Scientist: What stands out on this target is an aspartate on a helix, the end of an unbroken run of five acidic residues. The target is the SymE family type I addiction module toxin from Serratia microhaemolytica, and the binder is a nanobody. The structures and the binding effects we discuss are all computed predictions; none has been measured.

Target sequence: MNTLKYNHDQLGNCIPVLSIEGKDITKAGFTSNAVYVIDKLDTALMLTLLEDEEDIKTVICNCRNNHNQDIALDTVAESGELYLAGEWLIETGLAGQPLDIFVTQGEVIVERAVA

Starting nanobody, the first parent sequence: QVQLQESGGGLVQAGGSLRLSCAASGRNTFLVAIGWFRQAPGKEREFVTAISADGSPTNYADSVKGRFTISRDNAKNTAYLQMNSLKPEDTAVYYCAGGFSSRTTTAERYHYWGQGTQVTVSS

This is the structural model for those sequences.
Amino acid sequence: MNTLKYNHDQLGNCIPVLSIEGKDITKAGFTSNAVYVIDKLDTALMLTLLEDEEDIKTVICNCRNNHNQDIALDTVAESGELYLAGEWLIETGLAGQPLDIFVTQGEVIVERAVA
Amino acid sequence: QVQLQESGGGLVQAGGSLRLSCAASGRNTFLVAIGWFRQAPGKEREFVTAISADGSPTNYADSVKGRFTISRDNAKNTAYLQMNSLKPEDTAVYYCAGGFSSRTTTAERYHYWGQGTQVTVSS
């Protein structure tokens, strides 16, 4: 069962965490240090690989200009882990719910599991 | 999240021109790529063209090269499809789509979609 967990940041604050890993993630192209965008939808998170350097630059430029938007950029950890952390995870409505994780080439979608 | 709305469709004679617009609205209107797809009756949806955020067209389907031109105005959050030298086989519902990969022609990689606008080219 996939659920949000909680951990502590460097200052000791309790923060929500979602960690996604496995062979399916790696096969989908989410390899160590790969860059992806996080798109916060109403009831889901969509993670999309950025394979083109110009696309990466475009997202970086947008993030610098728009600090409170529904998108963010991150990298796959050296361990192969997609590690998402922060209070913003609570705002997605994913806390306290079983989660479904869907993986396709270059894309991961996280949403609440259907009852 | 972004909402896309197409406009500019209609009836036009063969050899004519039409300009479609795709307006992005909502809380966050940023997209790495805006693409156009079309679907003729009884056929699968097909890729037409796409443009990146920097204004560079990324691809054109062979069937429209030299006749269609994609552009975007980021200040207006709008992409345009200029369709020239229209043929009856261009008749379709045209869909605007948005995503974060500028080099894909695969519809499944575009996550935001408009409702479509009808283009009919009469002979």

Numbers simply count along each chain, so that aspartate is the target's D55, with E54 beside it. Where does the starting binder sit?

Colleague: The modelling gives no placement we can trust, so we can't assign its contacts. Until that changes, we have only the predicted ranking and general chemistry.

Scientist: Then I'm curious whether R109N, in CDR3, leaves the target bound more firmly than the parent sequence does.

Colleague: No, less firmly, by prediction, so R109 stays. Asparagine is shorter and uncharged, and losing the positive charge may matter against so acidic a target. Neither version has a reliable placement to test that.

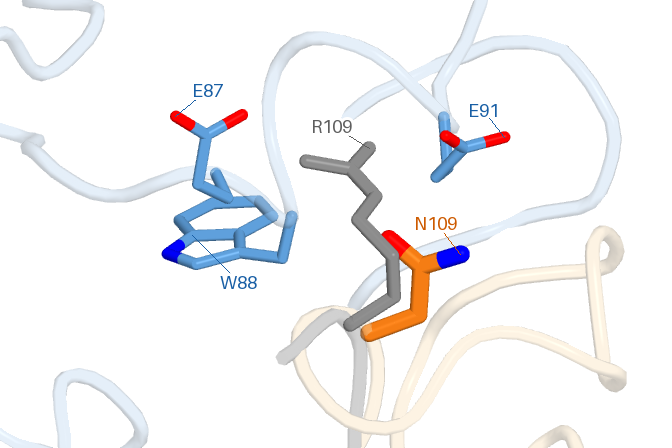
Close-up of R109N, with the old side chain gray, the new one orange and the target's E87, W88 and E91 blue; the old binder is laid onto the new pose. Throughout, dashed lines are the polar contacts of just the one model drawn; a bond that most other predictions lack is treated as absent in the text.

Scientist: On to CDR1. Does N28S help or hurt?

Colleague: It hurts, according to the predictions, and N28 is kept. Serine is still polar but smaller, and it lacks asparagine's amide. The shorter reach may be the cost, though no dependable contacts show it.

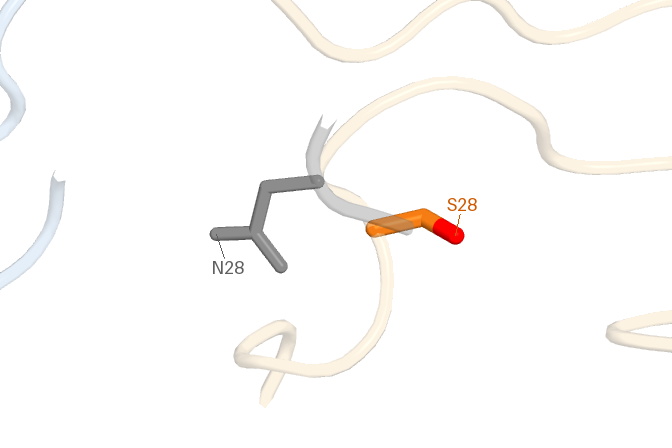
Close-up of N28S, the old binder laid onto the new pose, with no target residue close enough to be drawn.

Scientist: Next door, does R27Y render the binder less effective at binding the target?

Colleague: Yes, less effective, as modelled. The parent sequence keeps R27. Tyrosine brings an aromatic ring but gives up the positive charge, a plausible loss here. The contacts remain unresolved on both sides of the change.

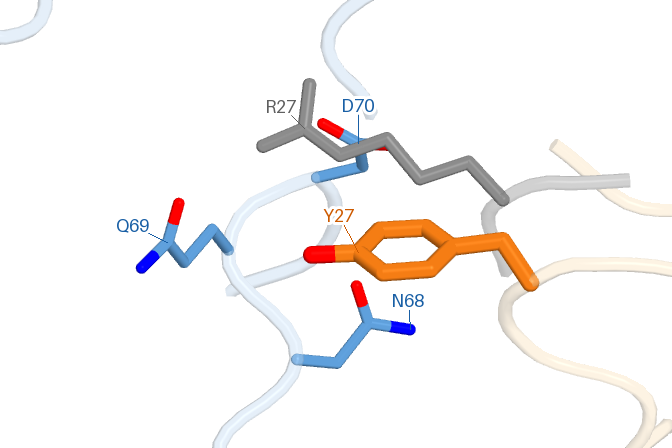
Close-up of R27Y, with the target's N68, Q69 and D70.

Scientist: Back in CDR3, true or false: with S101T, the binder no longer binds the target as well as the parent sequence.

Colleague: False; it is predicted to bind about as well. With no gain, S101 stays. Threonine keeps the hydroxyl and adds only a methyl group, so a small effect is unsurprising, but there is no settled interface to check.

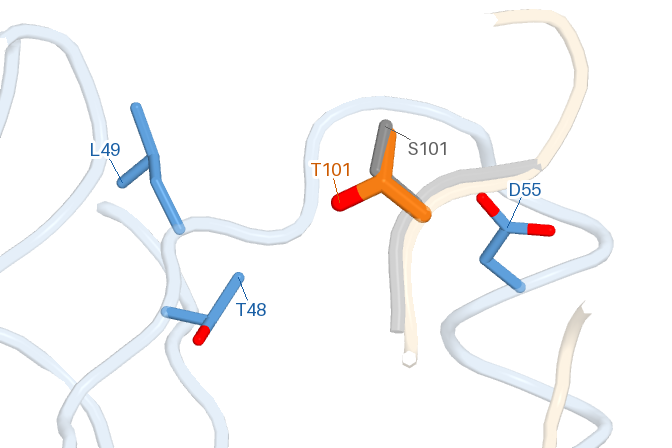
Close-up of S101T, with the target's T48, L49 and D55.

Scientist: Give me a call on R109Y: keep, cut, or indifferent?

Colleague: Cut; predicted binding worsens. Tyrosine is large and can hydrogen-bond, yet it doesn't stand in for arginine. As with asparagine, the positive charge is gone, which may be the common thread. The placement is still too uncertain to say more.

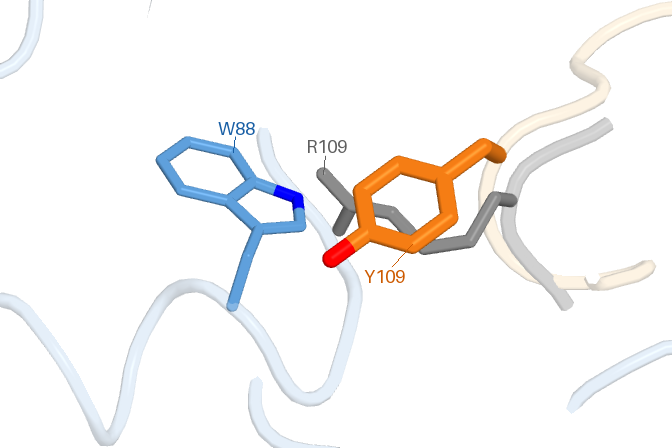
Close-up of R109Y, the old binder laid onto the new pose, with the target's W88.

Scientist: How would you rate V32P, in CDR1, as a change to binding?

Colleague: Harmful, most likely, so V32 remains. Both residues are nonpolar, but proline's ring makes the backbone more rigid, which may not suit this loop. No trustworthy contacts confirm that.

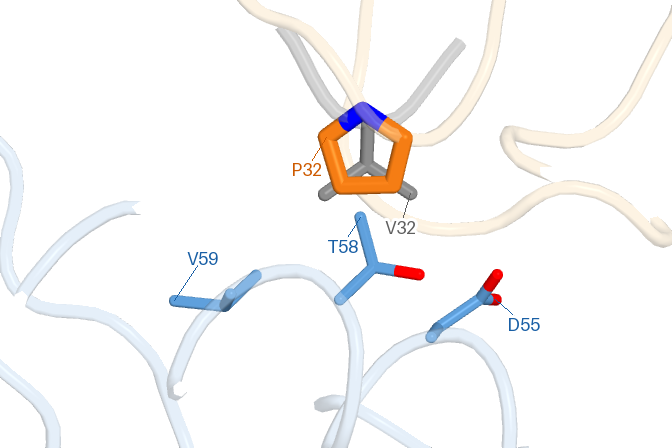
Close-up of V32P, with the target's D55, T58 and V59.

Scientist: S101 again, this time with a charge. Is S101D expected to grip the target more firmly than the parent sequence?

Colleague: No, less firmly, by prediction, and the mutation is dropped. Threonine was neutral at this position; aspartate adds a negative charge, which an acidic target may repel. That rests on charge alone, since the model can't place either version securely.

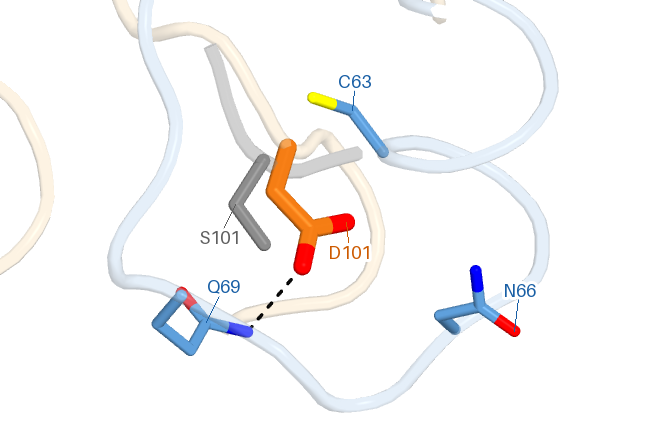
Close-up of S101D, the old binder laid onto the new pose, with the target's C63, N66 and Q69.

Scientist: Does R109L help or hurt?

Colleague: It is predicted to hurt, and R109 stays. Leucine has some bulk but neither charge nor hydrogen-bonding groups. Asparagine, tyrosine and leucine differ widely, yet all lack arginine's positive charge and all rank lower. The contacts behind that are still unknown.

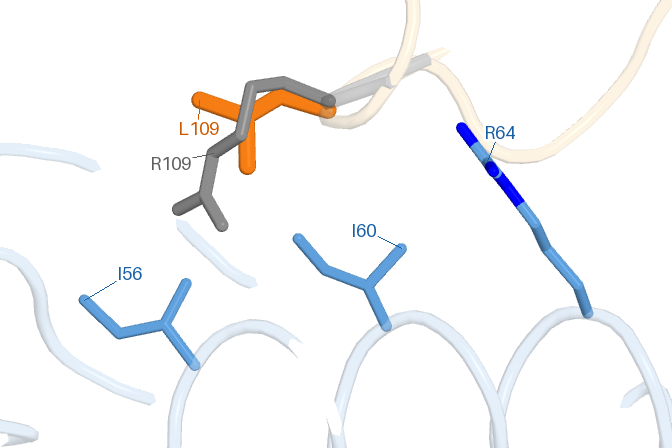
Close-up of R109L, the old binder laid onto the new pose, with the target's I56, I60 and R64.

Scientist: And N28V: does it make the binder less effective?

Colleague: Yes, less effective, the predictions say. N28 is retained. Valine removes the polar group altogether, which may be a poor trade in this spot. Again, there are no firm contacts to compare.

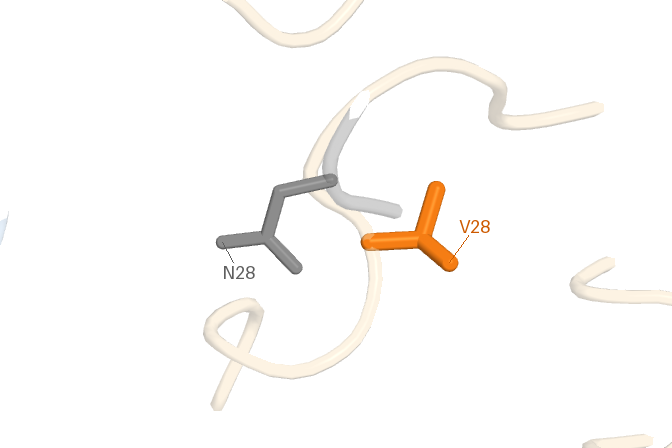
Close-up of N28V, the old binder laid onto the new pose, with no target residue close enough to be drawn.

Scientist: Then true or false: with N28F, the binder no longer binds as well as the parent sequence.

Colleague: True, it is expected to bind less well, so it isn't carried forward. Phenylalanine is bulky and aromatic, with no polar group. Small polar, small greasy and large aromatic replacements have now all ranked below asparagine, suggesting its particular size and amide suit the spot. The model still can't show how.

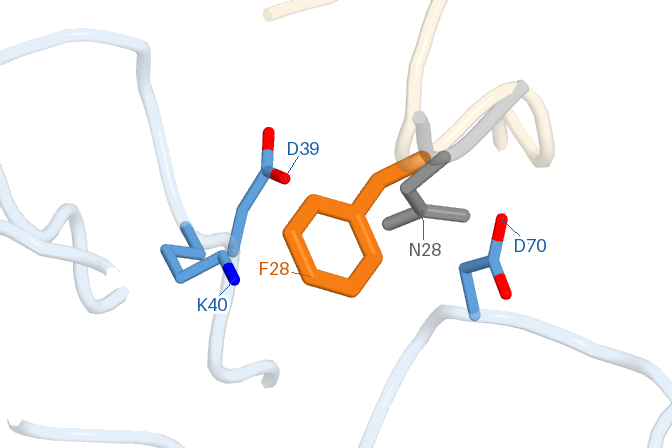
Close-up of N28F, the old binder laid onto the new pose, with the target's D39, K40 and D70.

Scientist: Now CDR2. Give me a call on D54S: keep, cut, or indifferent?

Colleague: Keep; predicted binding improves by a large margin, and D54S joins the parent sequence. The complex also gains a confident placement. The binder's S54 rests against the target's E54 and D55, and both its backbone and its side chain hydrogen-bond to D55. The old aspartate's contacts were never resolved, but removing a negative charge next to two acidic residues probably eases repulsion.

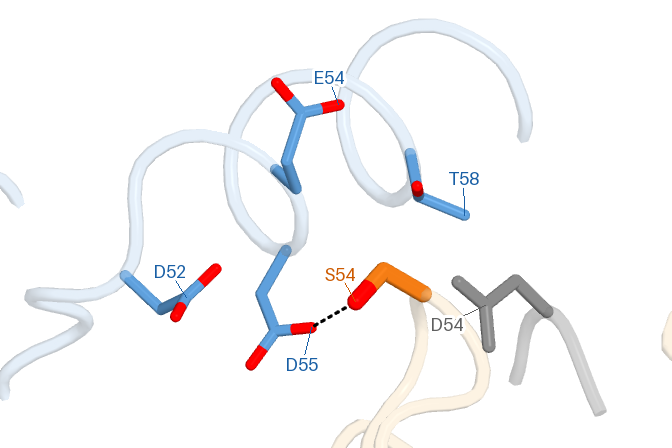
Close-up of D54S, with the target's D52, E54, D55 and T58.

Scientist: With a placement to work from, how would you rate T29V, in CDR1?

Colleague: Beneficial, most likely, and it is carried forward. T29 made a backbone hydrogen bond to the target's Q69. V29 instead nestles against I71, a match of nonpolar side chains that probably helps. Nearby, R27 gains a salt bridge with D39 and a hydrogen bond to the backbone of K40. N28 gives up its side-chain hydrogen bond to D70's backbone and its contact with I71, but now touches N68. The gain can't be pinned on V29's own contact alone.

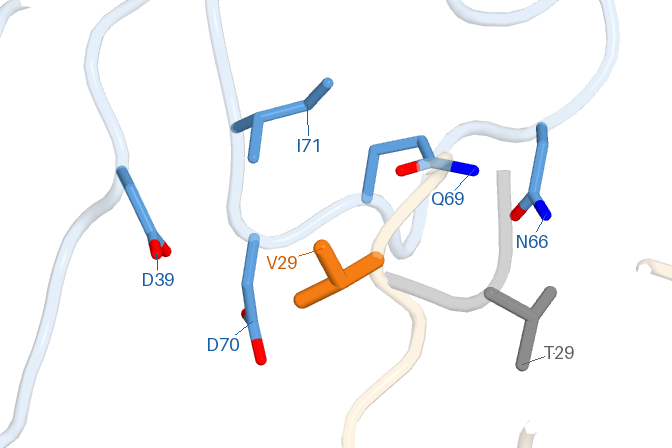
Close-up of T29V, with the target's D39, N66, Q69, D70 and I71.

Scientist: S101 once more. Does S101F bind more firmly than the parent sequence?

Colleague: Yes, more firmly, by prediction, so F101 enters the parent sequence. S101 only grazed the target's T48, whereas F101 lies against T48, G106 and E107. The larger aromatic surface probably accounts for the gain. Threonine added little bulk and aspartate added charge; neither offered that.

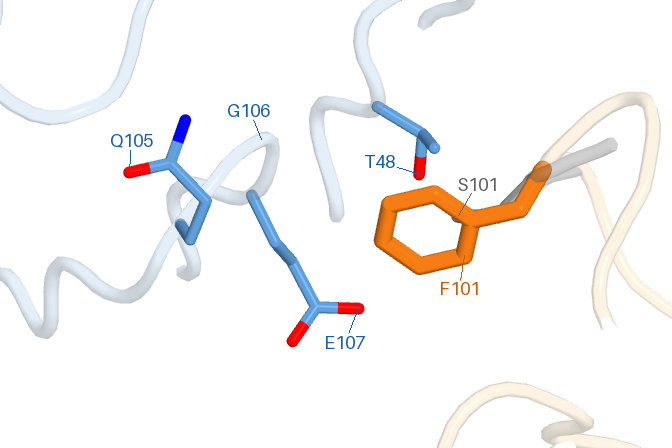
Close-up of S101F, with the target's T48, Q105, G106 and E107.

Scientist: Beside it, does S102K help or hurt?

Colleague: It hurts, in the modelled ranking, and S102 stays. S102 hydrogen-bonds to the target's D55. K102 forms a salt bridge with E51 instead, and R109 gains a hydrogen bond to the target's T104. But R103 loses its salt bridge with D52, and S54 no longer rests on D55. The new charge pair probably doesn't repay those losses.

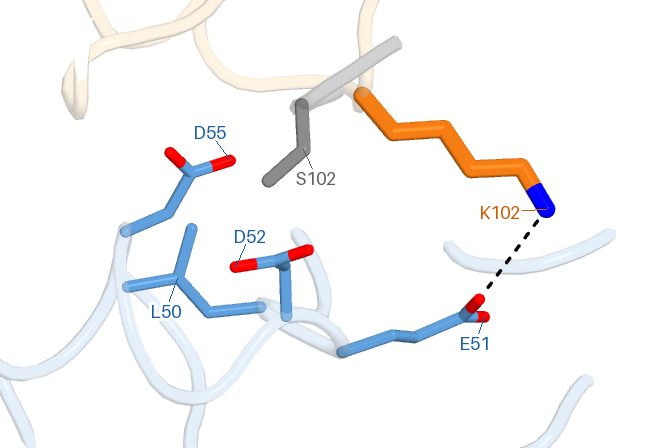
Close-up of S102K, with the target's L50, E51, D52 and D55.

Scientist: R109 can now be judged by its contacts. Does R109H render the binder less effective?

Colleague: Yes, far less effective, by prediction, so R109 is kept. Its side chain hydrogen-bonds to the backbone of the target's Q105. H109 finds no lasting contact, the binder shifts, and R103's salt bridge with D52 disappears. Histidine is shorter and usually carries less positive charge, so it is probably a poor stand-in.

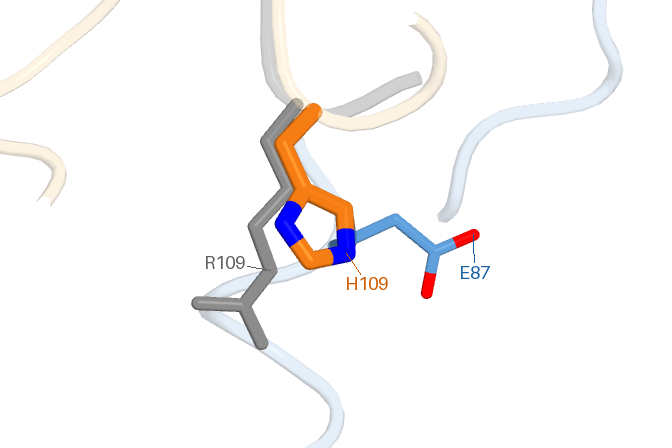
Close-up of R109H, the old binder laid onto the new pose, with the target's E87.

Scientist: True or false: with Y112F, also in CDR3, the binder no longer binds as well as the parent sequence.

Colleague: True, it is predicted to bind far less well, and Y112 stays. Y112 hydrogen-bonds to the target's D39. Phenylalanine keeps the ring but lacks the hydroxyl, so that bond can't form, which probably explains much of the drop. F112 has no steady contact, the binder moves, and R27 no longer rests on D70.

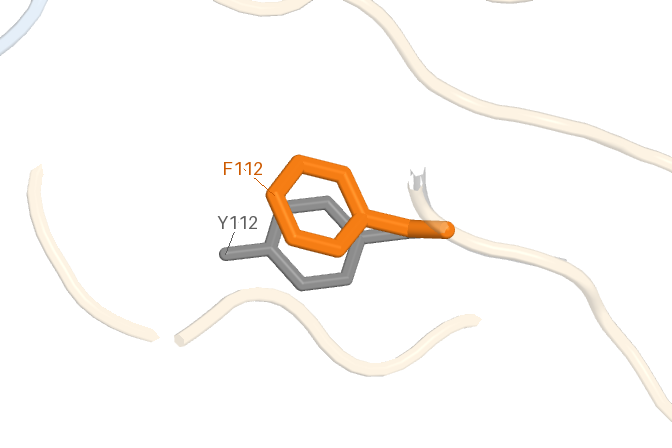
Close-up of Y112F, the old binder laid onto the new pose, with no target residue close enough to be drawn.

Scientist: So which design comes out best?

Colleague: The parent sequence carrying D54S, T29V and S101F. It is predicted to bind far better than the starting nanobody, in a confidently modelled complex.

Best design: QVQLQESGGGLVQAGGSLRLSCAASGRNVFLVAIGWFRQAPGKEREFVTAISASGSPTNYADSVKGRFTISRDNAKNTAYLQMNSLKPEDTAVYYCAGGFFSRTTTAERYHYWGQGTQVTVSS

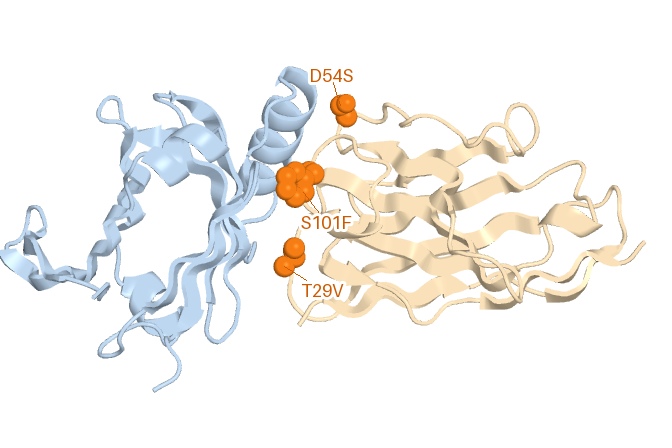
The whole final complex, with the target pale blue, the binder pale orange, and the side chains that differ from the start shown as orange spheres.

Scientist: What does this target want from a binder?

Colleague: The predictions favor small, uncharged polar side chains facing D55: S52, S54 and S102 all hydrogen-bond to it. Avoid an acid at 54. Lysine at 102 is also disfavored, even though it finds an acidic partner, so positive charge has to be well placed.

Arginine looks right at three positions: R27 pairs with D39, R103 with D52, and R109 reaches the backbone of Q105. All four replacements at 109 and the one at 27 rank lower; 103 was never varied. Y112 should keep its hydroxyl for D39, and N28, beside N68, Q69 and D70, tolerated none of its three replacements.

Nonpolar side chains belong where the surface is less charged. V29 meets I71, V32 meets L50, and F100 and F101 cover the strands around T48. At 101, an aromatic is favored, threonine is neutral and an acid is unfavorable. At 32, avoid proline.

Some doubt remains: the early trials had no reliable placement, so their reasons are the least certain, and T29V's benefit may come partly from its neighbors' new contacts.